Biochemist: The target is the bacterial toxin Y4kP: MKIEWLPVAEKNRASQLAYVAERNLWAAIDMGDAIEAAVERLVEHPHIGRLGRREGTRELVVVGTPYVIAYRIESETVVILRLLHGAQRWPRRL

The starting nanobody is: QVQLVESGGGPVEAGGSLRLSCAASGRTYLIHDMAWFRQAPGKEREFLSVLRLSTGEPSIADSVKGRFTMSRDPAKITVYLQMNGLKPEDTAVYYCAASTTWRPRPSPSPSAYSDWGQGTQVTVSS

Predicted structure:
Amino acid sequence: MKIEWLPVAEKNRASQLAYVAERNLWAAIDMGDAIEAAVERLVEHPHIGRLGRREGTRELVVVGTPYVIAYRIESETVVILRLLHGAQRWPRRL
Amino acid sequence: QVQLVESGGGPVEAGGSLRLSCAASGRTYLIHDMAWFRQAPGKEREFLSVLRLSTGEPSIADSVKGRFTMSRDPAKITVYLQMNGLKPEDTAVYYCAASTTWRPRPSPSPSAYSDWGQGTQVTVSS
């Protein structure tokens, strides 16, 4: 499987990590690594995420962080739709 | 973007030691791996070591294993290259590099690194 990050998902990741980095730079480094490791698990096992809140999507909790990856499986590609903070409001559309 | 600044280079006698530092600034929260390379005149850039920032565990090239070690600063985004038992053939410009692209294993290839420092000269006299 290949990984593709939508531009909005890249922006989600960058914004969330920047916010954490202002308070604890090493925590931001650790969280960034955890996110990428979780996405790597989807390459090998794309169906490990729970069925998502929106039809046709899946959600993977990034263990040890407050983040959830919203994604879709398209042919041979895992498309990362959003990186969301579990305590924040979910977008109307993915 | 990430900016990298090396320091600690200079002249040293054979058998001596030097500790190089590489301080990262800018969007450092995007860095996954930091690495050391060197380039002697007329030669290709040689991989020396790489460290995954999140784990602090380094990987050292066989050519310098036992003489060089790599570590990270516990408080800031700075990595070190401790060079012991220096030889004239270690004379080179030493470069720090950073990768913002995650890989399951850190890479020894220069093409894997998006950000590079200006280099610091190490000159080992006999």

Structural biologist: The structures and binding effects, however believable, are computed rather than measured.

Biochemist: What does p.Tyr29Arg do to the nanobody?

Structural biologist: Tyr29, in CDR1, rests against target Leu17, Ala18 and Ala21. With arginine, the modelled interface deteriorates sharply. No reliable pose emerges, probably because a charge suits this nonpolar patch poorly.

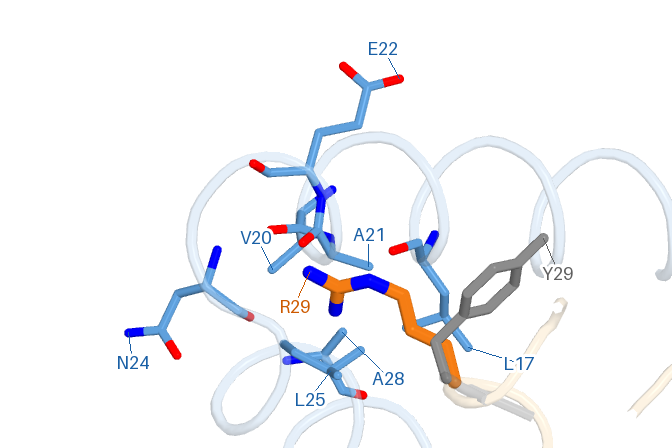
The p.Tyr29Arg variant is overlaid on the earlier pose, with the old side chain gray, the new orange, and target residues including Leu17 and Ala21 blue. Here and below, any dashes link polar atoms that lie close in one sampled model; the text follows the consensus of the predictions, so the two can differ.

Biochemist: And p.Leu30Met, next door?

Structural biologist: Leu30 has no consistent target contact, and the modelled interface holds steady. Methionine finds no partner either. Binder Trp102 loses its hydrogen bond to target Asp33, apparently at little cost. The starting design remains the current lead.

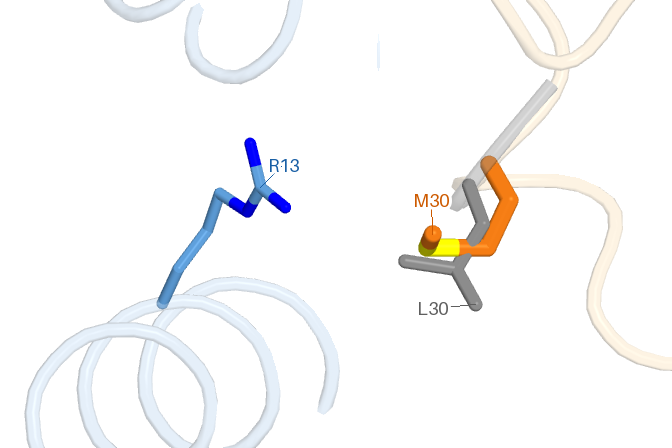
The p.Leu30Met swap appears beside target Arg13.

Biochemist: What about p.Leu53Tyr in CDR2?

Structural biologist: Leu53 lies against target Trp26 and Ile29. The modelled interaction gets much weaker. The nanobody cannot be placed reliably; perhaps the ring is too bulky here.

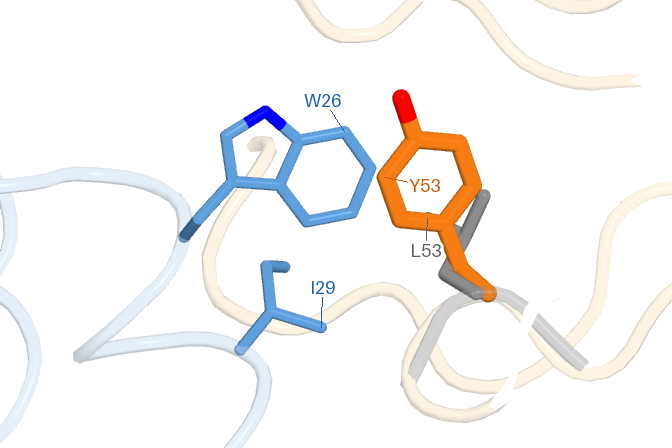
Overlaid on the earlier pose, p.Leu53Tyr appears with target Trp26 and Ile29.

Biochemist: How does p.His32Thr in CDR1 fare?

Structural biologist: His32 only grazes target Gly32, Asp33 and Glu36. The modelled interface deteriorates severely, leaving no dependable pose. Such light contacts don't explain the loss.

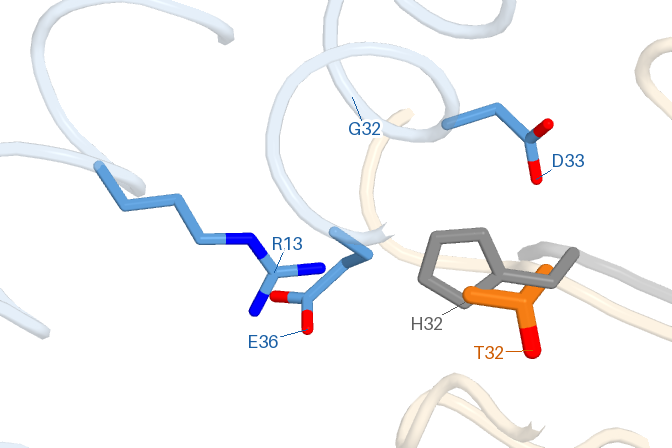
Target Arg13, Gly32, Asp33 and Glu36 accompany p.His32Thr.

Biochemist: And p.Trp102Phe + p.Pro104Arg in CDR3?

Structural biologist: Trp102 hydrogen-bonds to target Asp33 and lies along it, Glu36, Ala37 and Glu40; binder Pro104 also meets Glu40. This variant's modelled interaction gets weaker. Phe102 loses the Asp33 contacts, Arg104 forms a salt bridge with Glu40, and binder His32 settles against Glu36. Neither swap can be blamed separately.

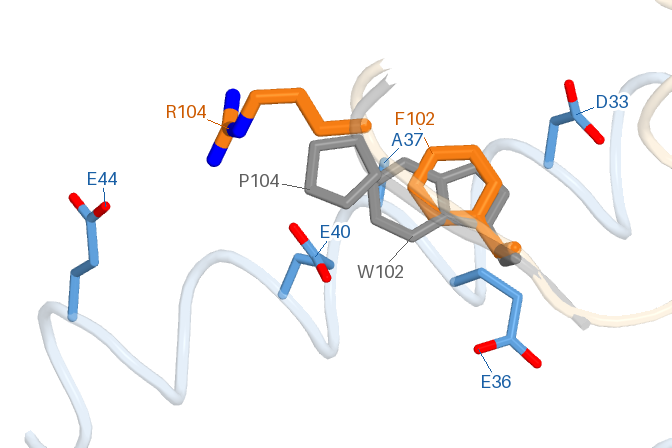
The p.Trp102Phe + p.Pro104Arg pair appears with target Asp33, Glu36 and Glu40.

Biochemist: What happens with p.Ser54Arg in CDR2?

Structural biologist: Ser54 touches and hydrogen-bonds to target Asp33. The modelled interface deteriorates greatly. No trustworthy pose results; arginine may not fit where serine sits, despite its complementary charge.

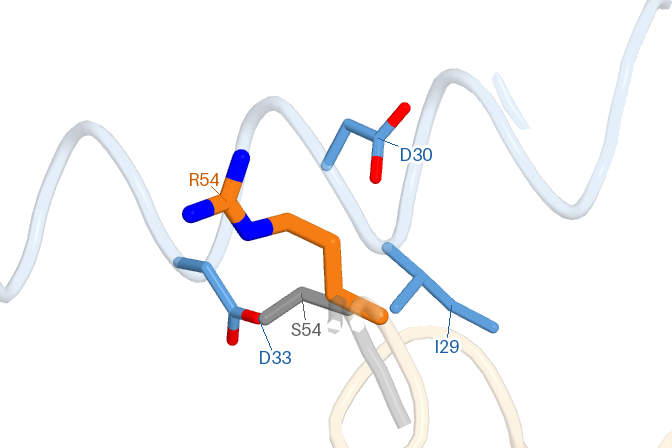
The p.Ser54Arg swap is drawn with target Ile29, Asp30 and Asp33.

Biochemist: And p.Thr28Gln in CDR1?

Structural biologist: Thr28 just brushes target Leu25 and Ile29. Here the modelled interface improves, making this variant the current lead. Gln28 rests against Leu25, plausibly thanks to its longer reach.

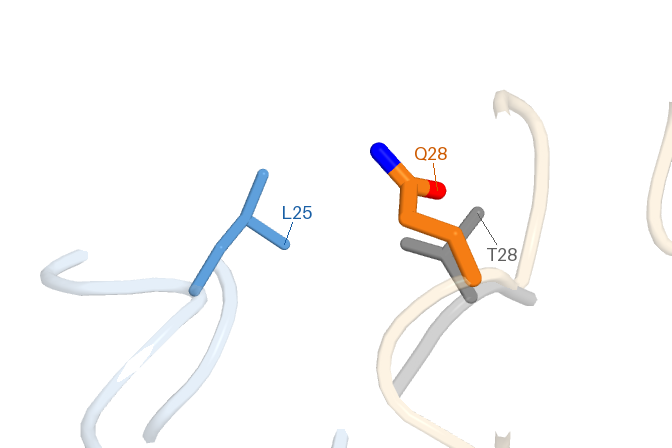
Target Leu25 is shown beside p.Thr28Gln.

Biochemist: With Gln28 carried forward, what does p.Tyr29Leu + p.Pro104Tyr do?

Structural biologist: Tyr29 covers target Leu17, Ala18 and Ala21, while Pro104 meets target Glu40. The modelled interaction gets far weaker. Leu29 keeps only Ala21, and Tyr104 has no lasting partner. Binder His32 gains contacts, but Gln28, Arg52 and Leu53 lose target Leu25, Asp33 and Trp26, respectively. Reduced nonpolar coverage may contribute, though either swap could be responsible.

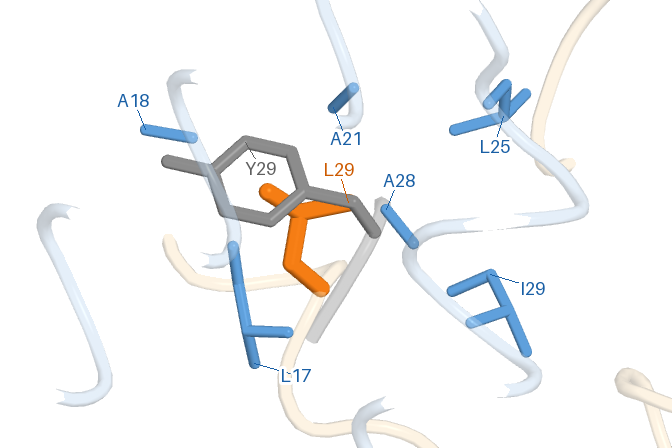
The p.Tyr29Leu swap appears with target Leu17, Ala18 and Ala21.

Biochemist: What about p.Gln28Val?

Structural biologist: Gln28 leans on target Leu25. With valine, the modelled interface deteriorates. The contact persists, so the cause is unclear, although short, branched valine and threonine may both fit less well than glutamine.

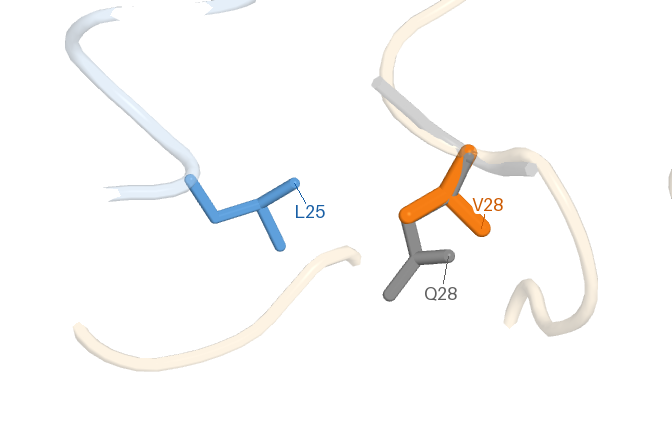
Target Leu25 is drawn next to p.Gln28Val.

Biochemist: And p.Ser54Asn + p.Trp102Arg?

Structural biologist: Both original residues hydrogen-bond to target Asp33, and Trp102 also covers target Glu36, Ala37 and Glu40. The modelled interaction becomes much weaker. Asn54 keeps its bond, and Arg102 forms salt bridges with Asp33 and Glu40, but binder Arg52 loses its Asp33 bridge and Pro104 leaves Glu40. The new arginine may displace existing partners, though its effect isn't isolated.

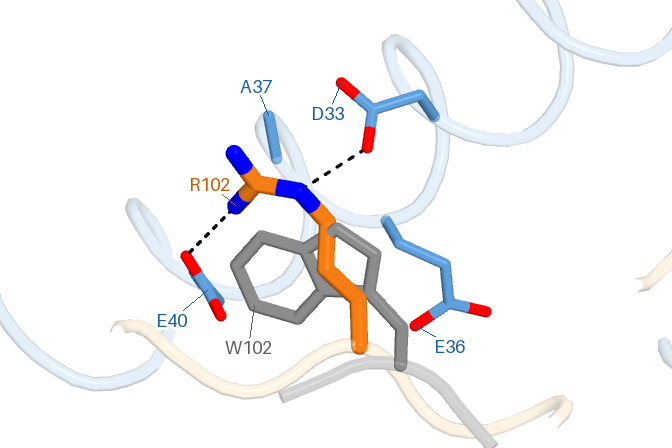
The p.Trp102Arg swap appears with target Asp33, Glu36, Ala37 and Glu40.

Biochemist: How does p.Tyr29Phe compare?

Structural biologist: Tyr29 sits on target Leu17, Ala18 and Ala21. The modelled interaction is essentially unchanged. Phenylalanine keeps those contacts, suggesting the hydroxyl is dispensable. The current lead retains tyrosine.

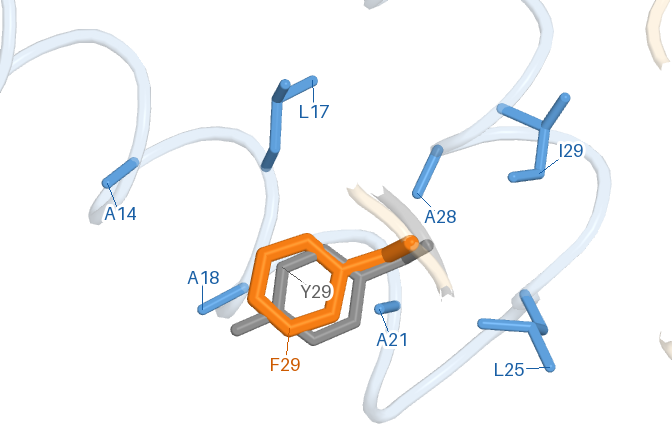
Target Leu17, Ala18 and Ala21 accompany p.Tyr29Phe.

Biochemist: What comes of p.His32Gly + p.Trp102Lys?

Structural biologist: His32 skims target Arg13, Gly32, Asp33 and Glu36; Trp102 engages target Asp33, Glu36, Ala37 and Glu40. The modelled interface deteriorates badly, with no credible placement. Glycine might loosen its loop, or lysine might poorly replace a broad ring.

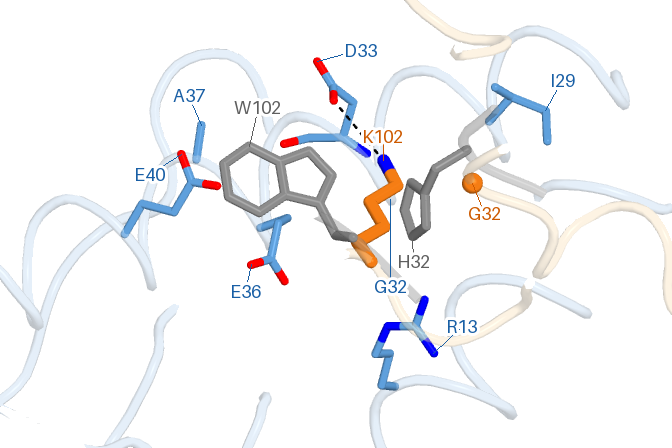
The p.His32Gly + p.Trp102Lys pair appears with target Arg13, Asp33, Glu36 and Glu40.

Biochemist: And p.Tyr29Trp?

Structural biologist: Tyrosine's partners are again target Leu17, Ala18 and Ala21. The modelled interface stays about level, so the current lead stands. Tryptophan additionally reaches target Leu25 and Ala28, suggesting a smaller aromatic ring already suffices.

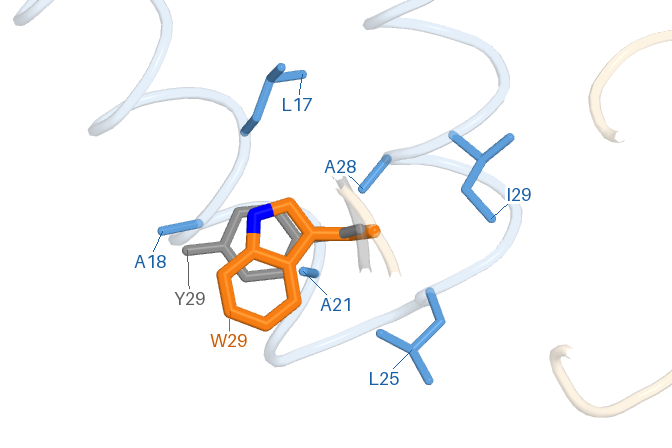
The p.Tyr29Trp swap is shown with target Leu17, Ala21, Leu25 and Ala28.

Biochemist: What about p.Arg52Tyr + p.Pro104His?

Structural biologist: Arg52, in CDR2, forms a salt bridge with target Asp33, and Pro104 touches target Glu40. The modelled interaction gets far weaker, and the pose is uncertain. Removing the charge pair could explain it, but so could replacing a loop-stiffening proline.

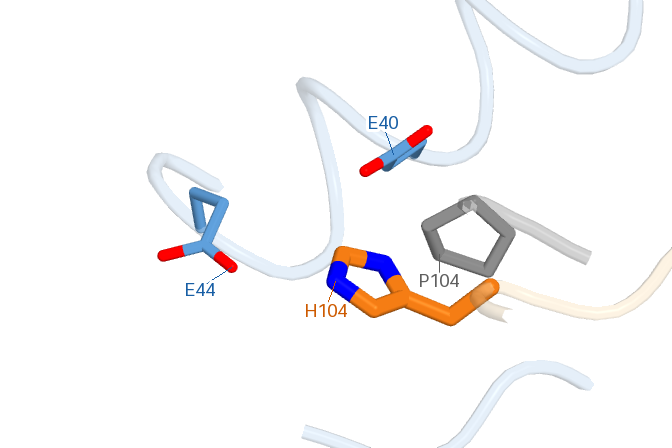
Target Glu40 and Glu44 accompany p.Pro104His.

Biochemist: What does p.Ser54Arg do now that Gln28 is present?

Structural biologist: Ser54 still hydrogen-bonds to target Asp33. The modelled interface again deteriorates steeply. Arg54 lies against target Asp30 and Asp33 without a salt bridge, while binder Arg52 and Trp102 lose their bonds to Asp33. It probably crowds that polar network.

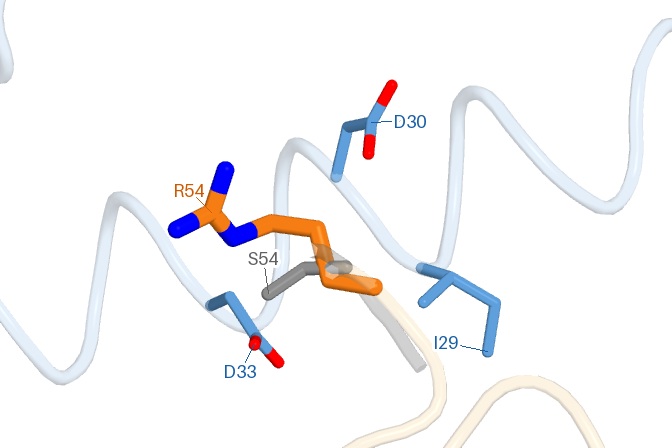
Target Ile29, Asp30 and Asp33 are drawn with p.Ser54Arg.

Biochemist: And p.His32Thr + p.Ser54Arg?

Structural biologist: His32 lightly brushes target Arg13, Gly32, Asp33 and Glu36, and Ser54 bonds to target Asp33. The modelled interface improves greatly, and this variant becomes the current lead. The pose shifts: Arg54 lies along target Asp33, Glu36 and Ala37, forming salt bridges with Glu36 and Glu40, while Thr32 only grazes the target. Binder Tyr29 gains target Leu25 and Ala28, and binder Leu30 gains a backbone hydrogen bond with target Arg13. The nanobody gives up Arg52's bridge and Leu53's packing.

Each swap alone makes the modelled interaction much weaker, although threonine alone appears only without Gln28. Perhaps the smaller residue at 32 permits a pose in which arginine reaches the glutamates.

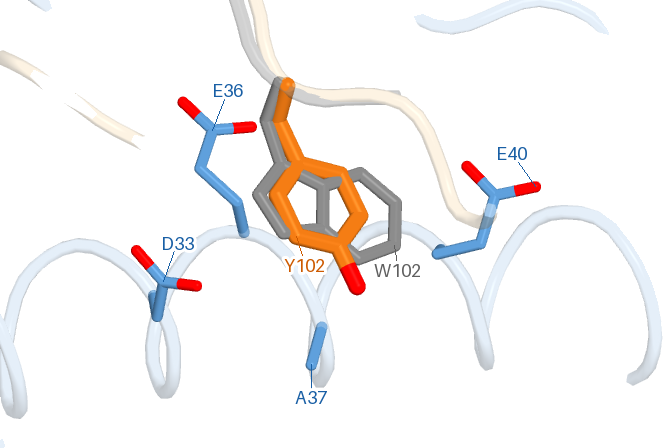
The p.Trp102Tyr swap appears with target Asp33, Glu36, Ala37 and Glu40.

Biochemist: That p.Trp102Tyr variant belongs just before the pair, when Gln28 is the only swap carried forward. How does it compare with that design?

Structural biologist: Trp102 there bonds to target Asp33 and covers Glu36, Ala37 and Glu40. The modelled interaction hardly changes, and tryptophan is kept. Tyr102 retains Glu36 and Ala37, while binder His32 gains packing against Asp33 and Glu36, possibly compensating. The p.His32Thr + p.Ser54Arg pair is therefore built on that same Gln28 design.

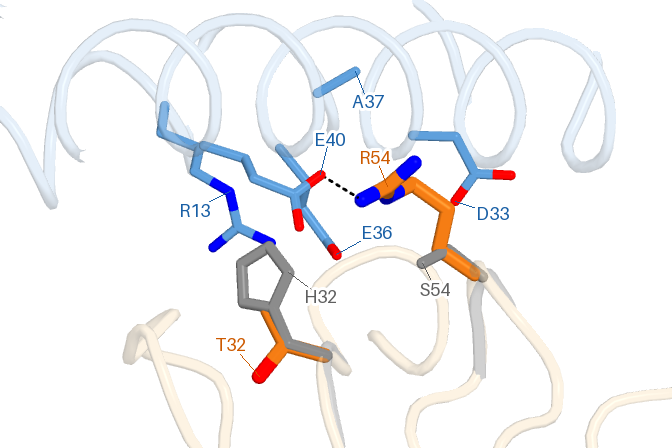
With the old binder overlaid on the new pose, p.His32Thr + p.Ser54Arg appears beside target Arg13, Asp33, Glu36 and Glu40.

Biochemist: Which design comes out best overall?

Structural biologist: It carries p.Thr28Gln + p.His32Thr + p.Ser54Arg, with a confidently predicted interface and a modelled interaction far stronger than at the start: QVQLVESGGGPVEAGGSLRLSCAASGRQYLITDMAWFRQAPGKEREFLSVLRLRTGEPSIADSVKGRFTMSRDPAKITVYLQMNGLKPEDTAVYYCAASTTWRPRPSPSPSAYSDWGQGTQVTVSS

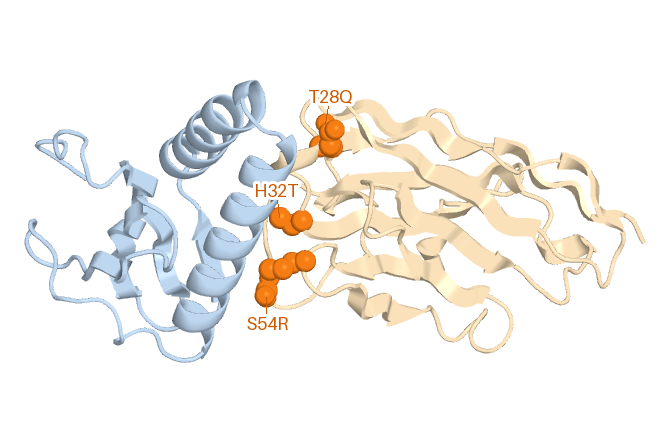
The final complex shows the target pale blue, the binder pale orange and the changed side chains as orange spheres.

Biochemist: So what does this target want from a binder?

Structural biologist: The predictions favor covering both nonpolar and acidic helical surfaces. On the nonpolar side, they favor an aromatic ring at binder position 29 over target Leu17, Ala18 and Ala21, glutamine at 28 against target Leu25, and framework Ile77 against target Trp26 and Ile29. On the acidic side, they favor binder Arg54 bridging to target Glu36 and Glu40, together with Thr32.

In the final pose, binder Trp102 spreads over target Ile3, Glu36, Val39, Glu40 and Val43, and binder Pro104 meets Ile3 and Val43. Binder Leu30 and Thr100 make backbone hydrogen bonds with target Arg13, while binder Thr101 hydrogen-bonds to target Glu10.

Judged from the earlier pose, the predictions disfavor arginine at 29, tyrosine at 53, valine at 28, and Thr32 or Arg54 alone. Positive charges at 102 and replacements of Pro104 also look unfavorable, though they appear only in paired swaps.